Designing a minibinder against an actinomycete monooxygenase

Target, a monooxygenase from Actinomycetes (possibly a single domain of it): MTILYVLDVVDFVPLAKAAADNPDVNVVRRGPYYEVTCHHTLEIDRTATGLRNALWFSSVAAIQSGRVTRWDKEVLCIEPSIEWSGAAVVTNREGRRA

Starting design, a 90-residue minibinder: QEKKITPAQLLIIEDDKITLSHSLLIIEGDKITEIELEKFTIPDDDNYEYKVKWEKYIGKDGKKYSYFSNTIYDENGNEIYSFEVEEEIQ

Modelled complex:
Amino acid sequence: MTILYVLDVVDFVPLAKAAADNPDVNVVRRGPYYEVTCHHTLEIDRTATGLRNALWFSSVAAIQSGRVTRWDKEVLCIEPSIEWSGAAVVTNREGRRA
Amino acid sequence: QEKKITPAQLLIIEDDKITLSHSLLIIEGDKITEIELEKFTIPDDDNYEYKVKWEKYIGKDGKKYSYFSNTIYDENGNEIYSFEVEEEIQ
């Protein structure tokens, strides 16, 4: 499952709208956010959003579930969470600290 | 009630400037709370480069984490800002 949030303001609505063009995507308003959900890989072309650079790279406010595999000047790709039924994937995060 | 915490970002545009707010969202049922961690203001310049990473993993302690980072480079390729956060989730 991929679950992400887009702020419900005019500057960022184009991302949620581009995502919703995919029939597998559901969009529900939650407080100040649109909650965007998809059971599959979510791929959004920047050109479909018309967002300029700064808006493009800040257009996803939060990700509750899913993993960003690509976010460049051309495409945003988010894969579903690895939390599968009956399986666990252990990934070591070396050299990173918060 | 389940409590879910995730890194988050907000961008505010005023005139020719962009203010980035990096935060945590706390999601409890229908309630969403935002806690600001850091703000940074840059020019609204399309020649700036952004390197954003958003990863989820299971650590050596068996716990689930969400990692977010954003590194911003100016028009000459100089790093002018970097933010990262790792937050235990679920």

All structures and binding outcomes here came from a model, and none was measured.

The starting site centred on target residues 52 to 71, which ran from a short helix into strands. The binder's first strand lay against target F57 to Q64, and its fourth strand presented Y50, V52 and W54 to a largely hydrophobic surface that included target F57, I63, V68 and W71. An acidic binder loop sat by target R52 and N53. Below, target residues are always labelled as such, and all others belong to the binder. Each step mutated the working design, meaning the best so far, and was compared with it.

Step 1. P7I with Y50I was predicted to bind far worse, and both were discarded. On the fourth strand, Y50 had rested against target N53, A54 and F57, whereas isoleucine reached only the phenylalanine. First-strand position 7 merely grazed the target in either form. Elsewhere some contacts formed, but Q9 and L10 lost packing and G29 lost a hydrogen bond. The smaller side chain at 50 probably covered the target helix less well, and removing the proline may have disturbed its strand.

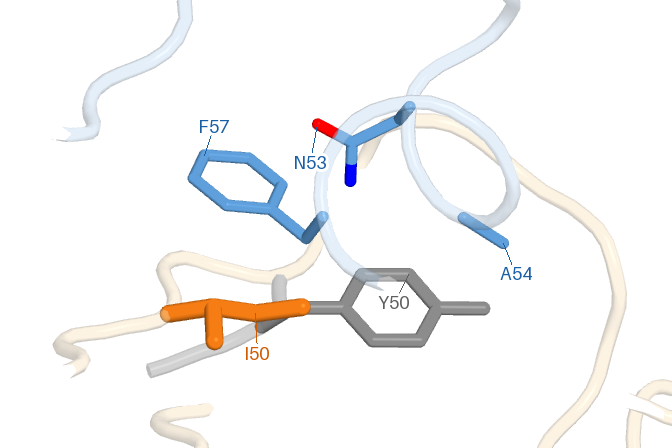
Y50I beside target N53, A54 and F57, with the old side chain in gray, the new one in orange and target residues in blue. Here and below, any dashes link polar atoms that lie close in one sampled model; a bond that most other predictions lack is treated as absent in the text.

Step 2. T6V paired with Y50I was expected to hurt, so the starting design stayed. Position 50 again lost target N53 and A54. On the first strand, valine lacked the hydroxyl through which T6 had hydrogen-bonded to the backbone of target I63. The repeated setback cast suspicion on Y50I, although it was never tried alone.

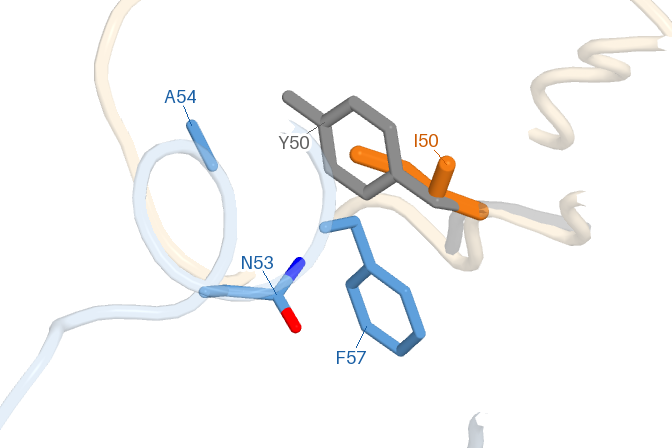
Y50I in this step, shown with target N53, A54 and F57.

Step 3. Q9D, L11K and E55N made a design that was less likely to bind, by the model, and it was dropped. In the first strand, Q9 had hydrogen-bonded to the backbone of target F57 and V60. Aspartate, shorter and without an amide donor, kept only the main-chain pairing with target A61. K11 retained target F12 and S58 but lost target A54, and fourth-strand N55 met target R67 as the pose shifted. Losing the glutamine's bonds was one plausible cause.

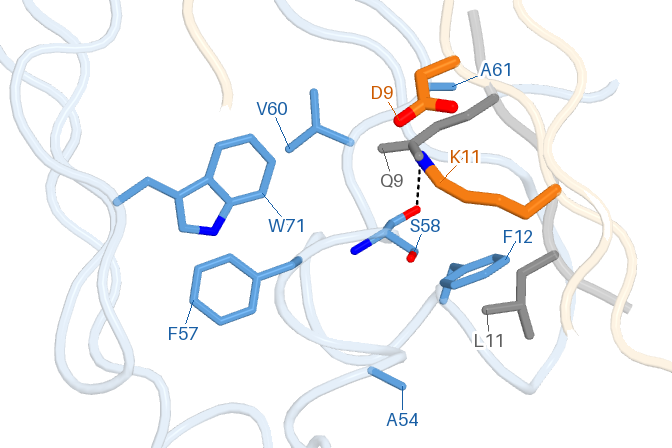
Q9D and L11K among target F12, A54, F57, S58, V60 and A61.

Step 4. L10V and D46L were together predicted to diminish binding and were not kept. First-strand L10 had packed against target L7, which the shorter valine scarcely reached. In the acidic loop, D46 had hydrogen-bonded to the backbone of target N53, whereas leucine could bond to that residue only through its own backbone. Y50 and V52 also lost some packing. Either mutation could have been responsible.

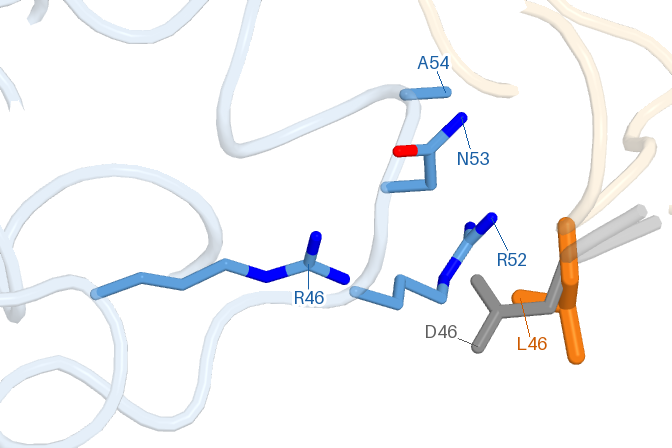
D46L near target R46, R52, N53 and A54.

Step 5. E38D with E87Q was predicted to bind better and became the working design. Neither glutamate had held a lasting contact. In a shifted pose, third-strand D38 formed a salt bridge with target R97, while sixth-strand Q87 remained unengaged. K39 and F40 also reached target R97, and E79 paired with target R96. Acidic side chains suit this arginine-rich end of the target, so engaging it probably explained the gain, though neither mutation was isolated.

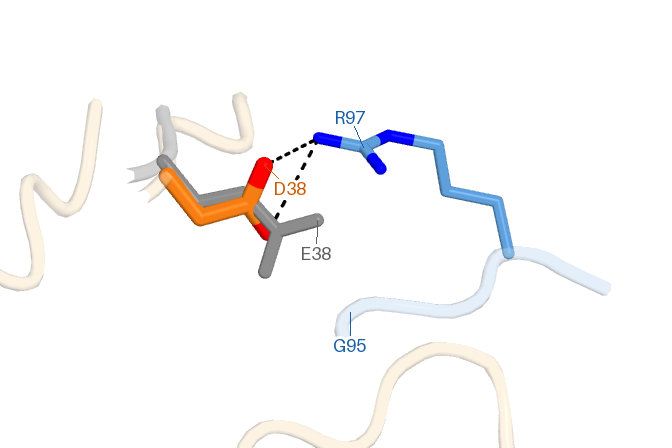
E38D with target G95 and R97, the old binder laid onto the new pose.

Step 6. Q9I, K64R and V85I were predicted to be strongly deleterious as a set and were rejected. The model could not place this binder reliably, leaving only the old contacts to interpret. Isoleucine could not have supplied the side-chain hydrogen bonds from Q9 to target F57 and V60, making it a reasonable suspect. Fifth-strand K64 had leaned on target W84, and sixth-strand V85 had only brushed target R93.

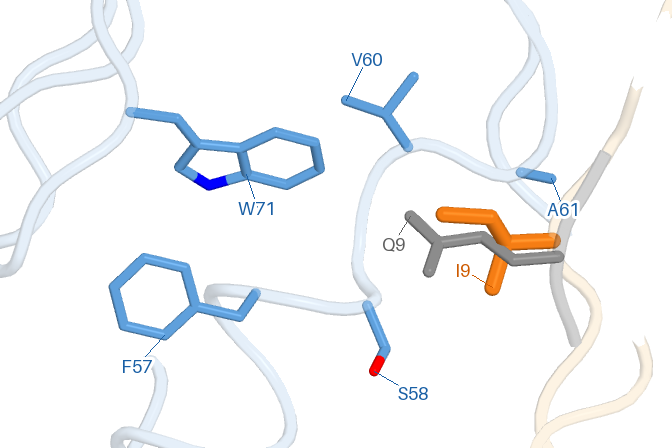
Q9I with target F57, S58, V60, A61 and W71.

Step 7. With Q9V and W54I, the design was far less likely to bind, by the model, and was set aside. No trustworthy pose emerged. W54 had spread across target V60, A62, I63, V68 and W71, a hydrophobic surface that isoleucine was probably too small to cover. Valine also removed the amide at position 9, so the two effects could not be separated.

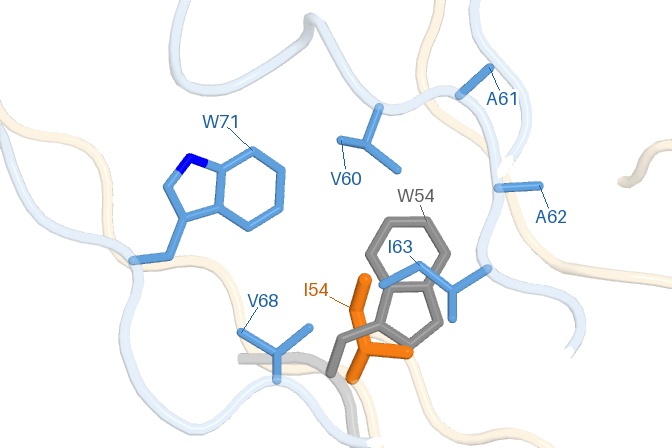
W54I amid target V60, A61, A62, I63, V68 and W71.

Step 8. The combination of I32V, E49R and E79S was expected to hurt greatly, and the working design stood. Its placement was too uncertain to assign contacts. Previously, third-strand I32 had touched target Y33, fourth-strand E49 had formed a salt bridge with target K73, and loop residue E79 another with target R96. Trimming a hydrophobic side chain, reversing one charge and removing another could each have contributed.

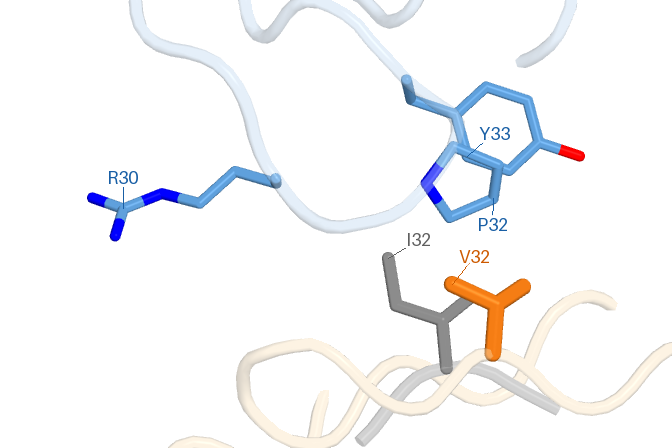
I32V next to target R30, P32 and Y33.

Step 9. D46E, Y48T and V52I were predicted to boost binding, and all were carried forward. The longer E46 kept the hydrogen bond to target N53, adding a salt bridge with target R46 and a backbone hydrogen bond to target K73. T48 preserved the loop's backbone bond to target N53, and I52, like valine, sat against target F57 and W71. The pose shifted, with I42, D44 and D45 gaining contacts as the first strand lost some packing. A better-anchored loop seemed the likeliest explanation.

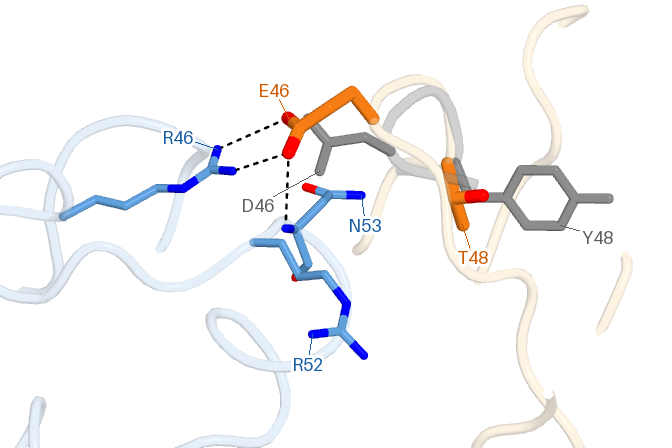
D46E and Y48T by target R46, R52 and N53, with the old binder superimposed on the new pose.

Step 10. E55D and E84Q were jointly predicted to be beneficial and entered the working design. E55 had only packed against target R67, but D55 added a salt bridge as the pose moved. On the sixth strand, E84 had lacked a stable partner, whereas Q84 hydrogen-bonded to target E94 through both backbone and side chain. A neutral amide may have relieved repulsion between the glutamates and let the strands pair, though the new salt bridge could also have mattered.

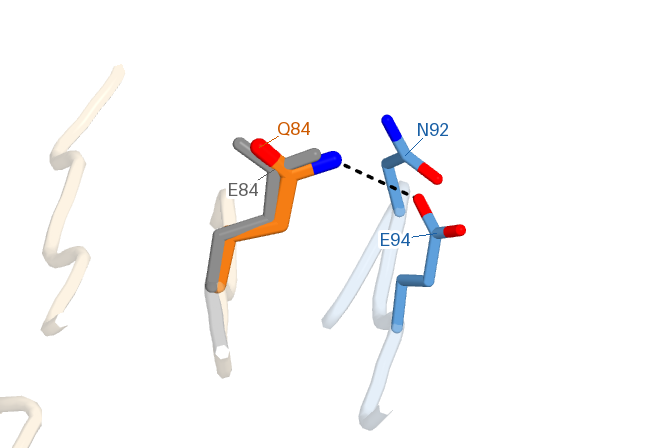
E84Q with target N92 and E94, the old binder overlaid on the new pose.

Step 11. The variant carrying I13Y, L37P and Q90F was predicted to bind worse and was discarded. First-strand Y13 gained packing and a hydrogen bond with target D11, which isoleucine had hardly reached. However, P37 lost the leucine's contact with target R93, and terminal F90 lost the backbone pairing with target A87. Proline lacks a backbone NH and may also have distorted the third strand. These costs apparently outweighed the added bond.

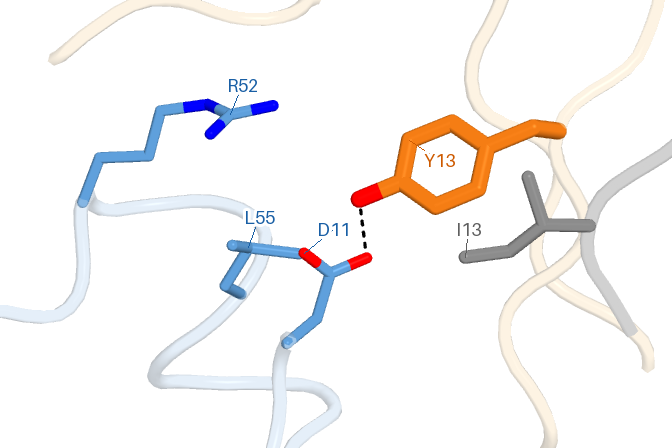
I13Y alongside target D11, R52 and L55.

Step 12. E2Y plus E46I was predicted to diminish binding sharply, and neither was retained. Near the binder's N terminus, Y2 lost the glutamate's hydrogen bond and packing with target S85. I46 kept only its backbone bond to target K73, giving up the salt bridge to target R46 and the contacts with target N53. A hydrocarbon side chain was probably a poor match for that polar patch.

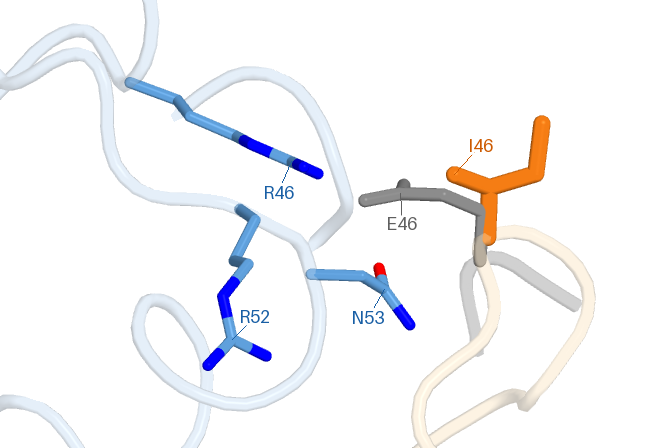
E46I near target R46, R52 and N53.

Step 13. I52K, Y65M and I89Y were predicted to be roughly neutral, leaving the working design unchanged. K52 still lay against target F57 and W71, presumably using its long hydrocarbon stem, and added a hydrogen bond to the backbone of target F57. Fifth-strand M65 gained a backbone bond to target W84, while sixth-strand Y89 kept that tryptophan and also reached target A88. W54 lost target A61. The contacts did not clearly explain why the additions brought no gain.

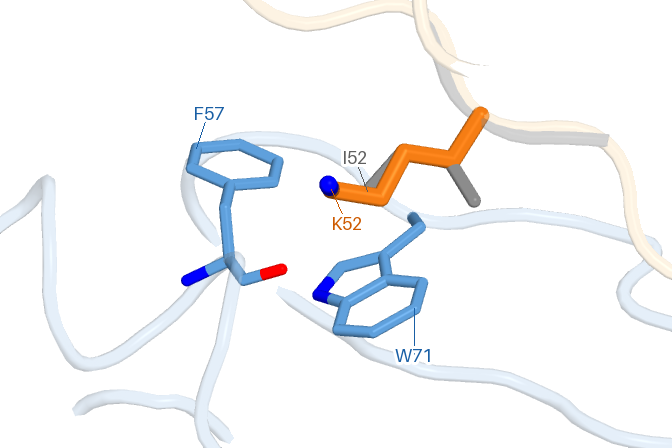
I52K with target F57 and W71.

Step 14. L11K and E49D were expected to hurt and were left behind. K11 formed a salt bridge with target D11 and stayed against target F12, but lost target S58. The shorter D49 no longer bridged to target K73. The new ion pair apparently did not repay these losses, and keeping the charge at position 49 had not been enough to keep its reach.

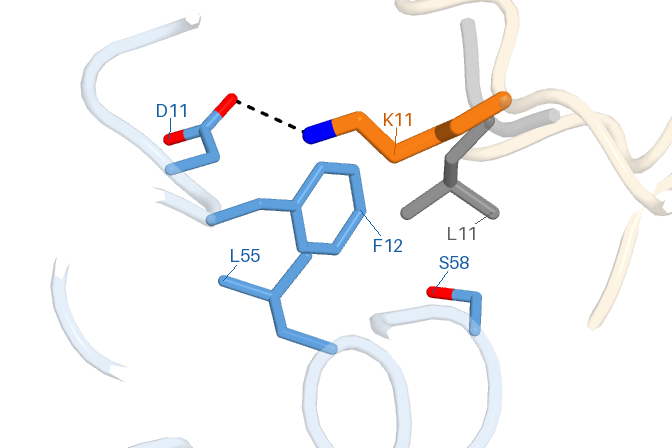
L11K among target D11, F12, L55 and S58.

Step 15. With the loop mutations D30N and D45G, the design was predicted to bind about as well as before, and it was not adopted. N30 gave up the aspartate's salt bridge with target R30, suggesting that this pair contributed little. Position 45 bonded to target N53 through its backbone, which glycine could still do.

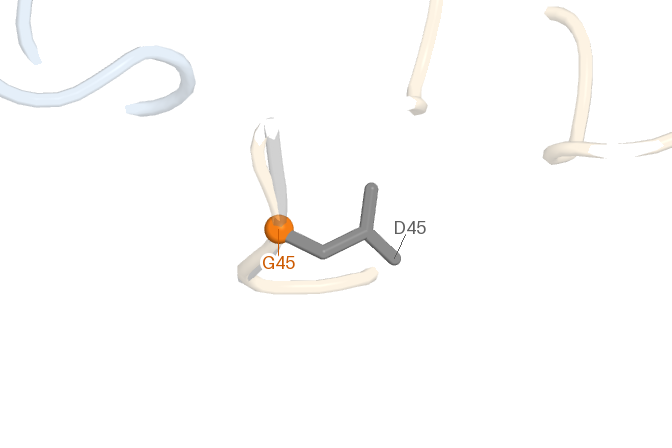
D45G, with no target residue near enough to be drawn.

Step 16. E2T and Q90H were expected neither to help nor to hurt appreciably, so the working design remained. T2 lost target S85, as Y2 had, which pointed to E46I as the likelier culprit in step 12. Unlike phenylalanine, H90 kept the backbone pairing with target A87, and it added packing against target V89. This and new packing along the sixth strand might have masked some cost at position 2.

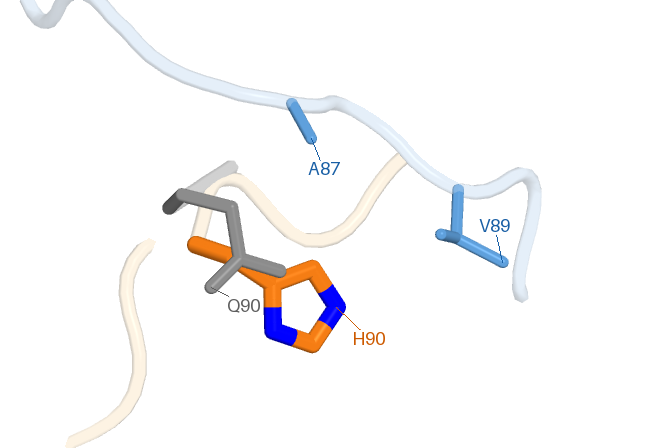
Q90H beside target A87 and V89.

The best design overall came from step 10 and carried E38D, D46E, Y48T, V52I, E55D, E84Q and E87Q. It was predicted to bind far better than the start, with a confidently modelled interface.

Final design: QEKKITPAQLLIIEDDKITLSHSLLIIEGDKITEIELDKFTIPDDENTEYKIKWDKYIGKDGKKYSYFSNTIYDENGNEIYSFQVEQEIQ

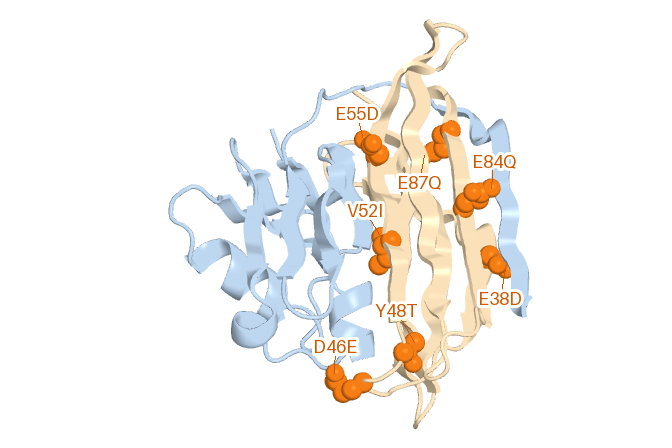
The whole final complex, with the target in pale blue, the binder in pale orange and side chains that differ from the start as orange spheres.

The predictions favored a hydrophobic centre, with W54 spanning target A61 to I63, V68 and W71, Y50 on target F57, and L11 on target F12. Position 52 accepted valine, isoleucine or lysine, each offering hydrocarbon to target F57 and W71. Beside this centre, they favored the amide of Q9 for bonding to the target's backbone.

Around the edges, they favored acids of suitable length facing basic residues: D38 with target R97, E46 with target R46, E49 with target K73, D55 with target R67 and E79 with target R96. They also favored a neutral Q84 opposite target E94, within a stretch from I80 to Q90 that paired its backbone along target A87 to A98.

The changes to avoid, by these predictions, were shrinking the aromatics at 50 and 54, replacing Q9, putting a hydrophobic residue at 46, shortening or reversing the acid at 49, and introducing lysine at 11 or proline at 37. Every step combined mutations, so each of these single-position preferences remained an inference.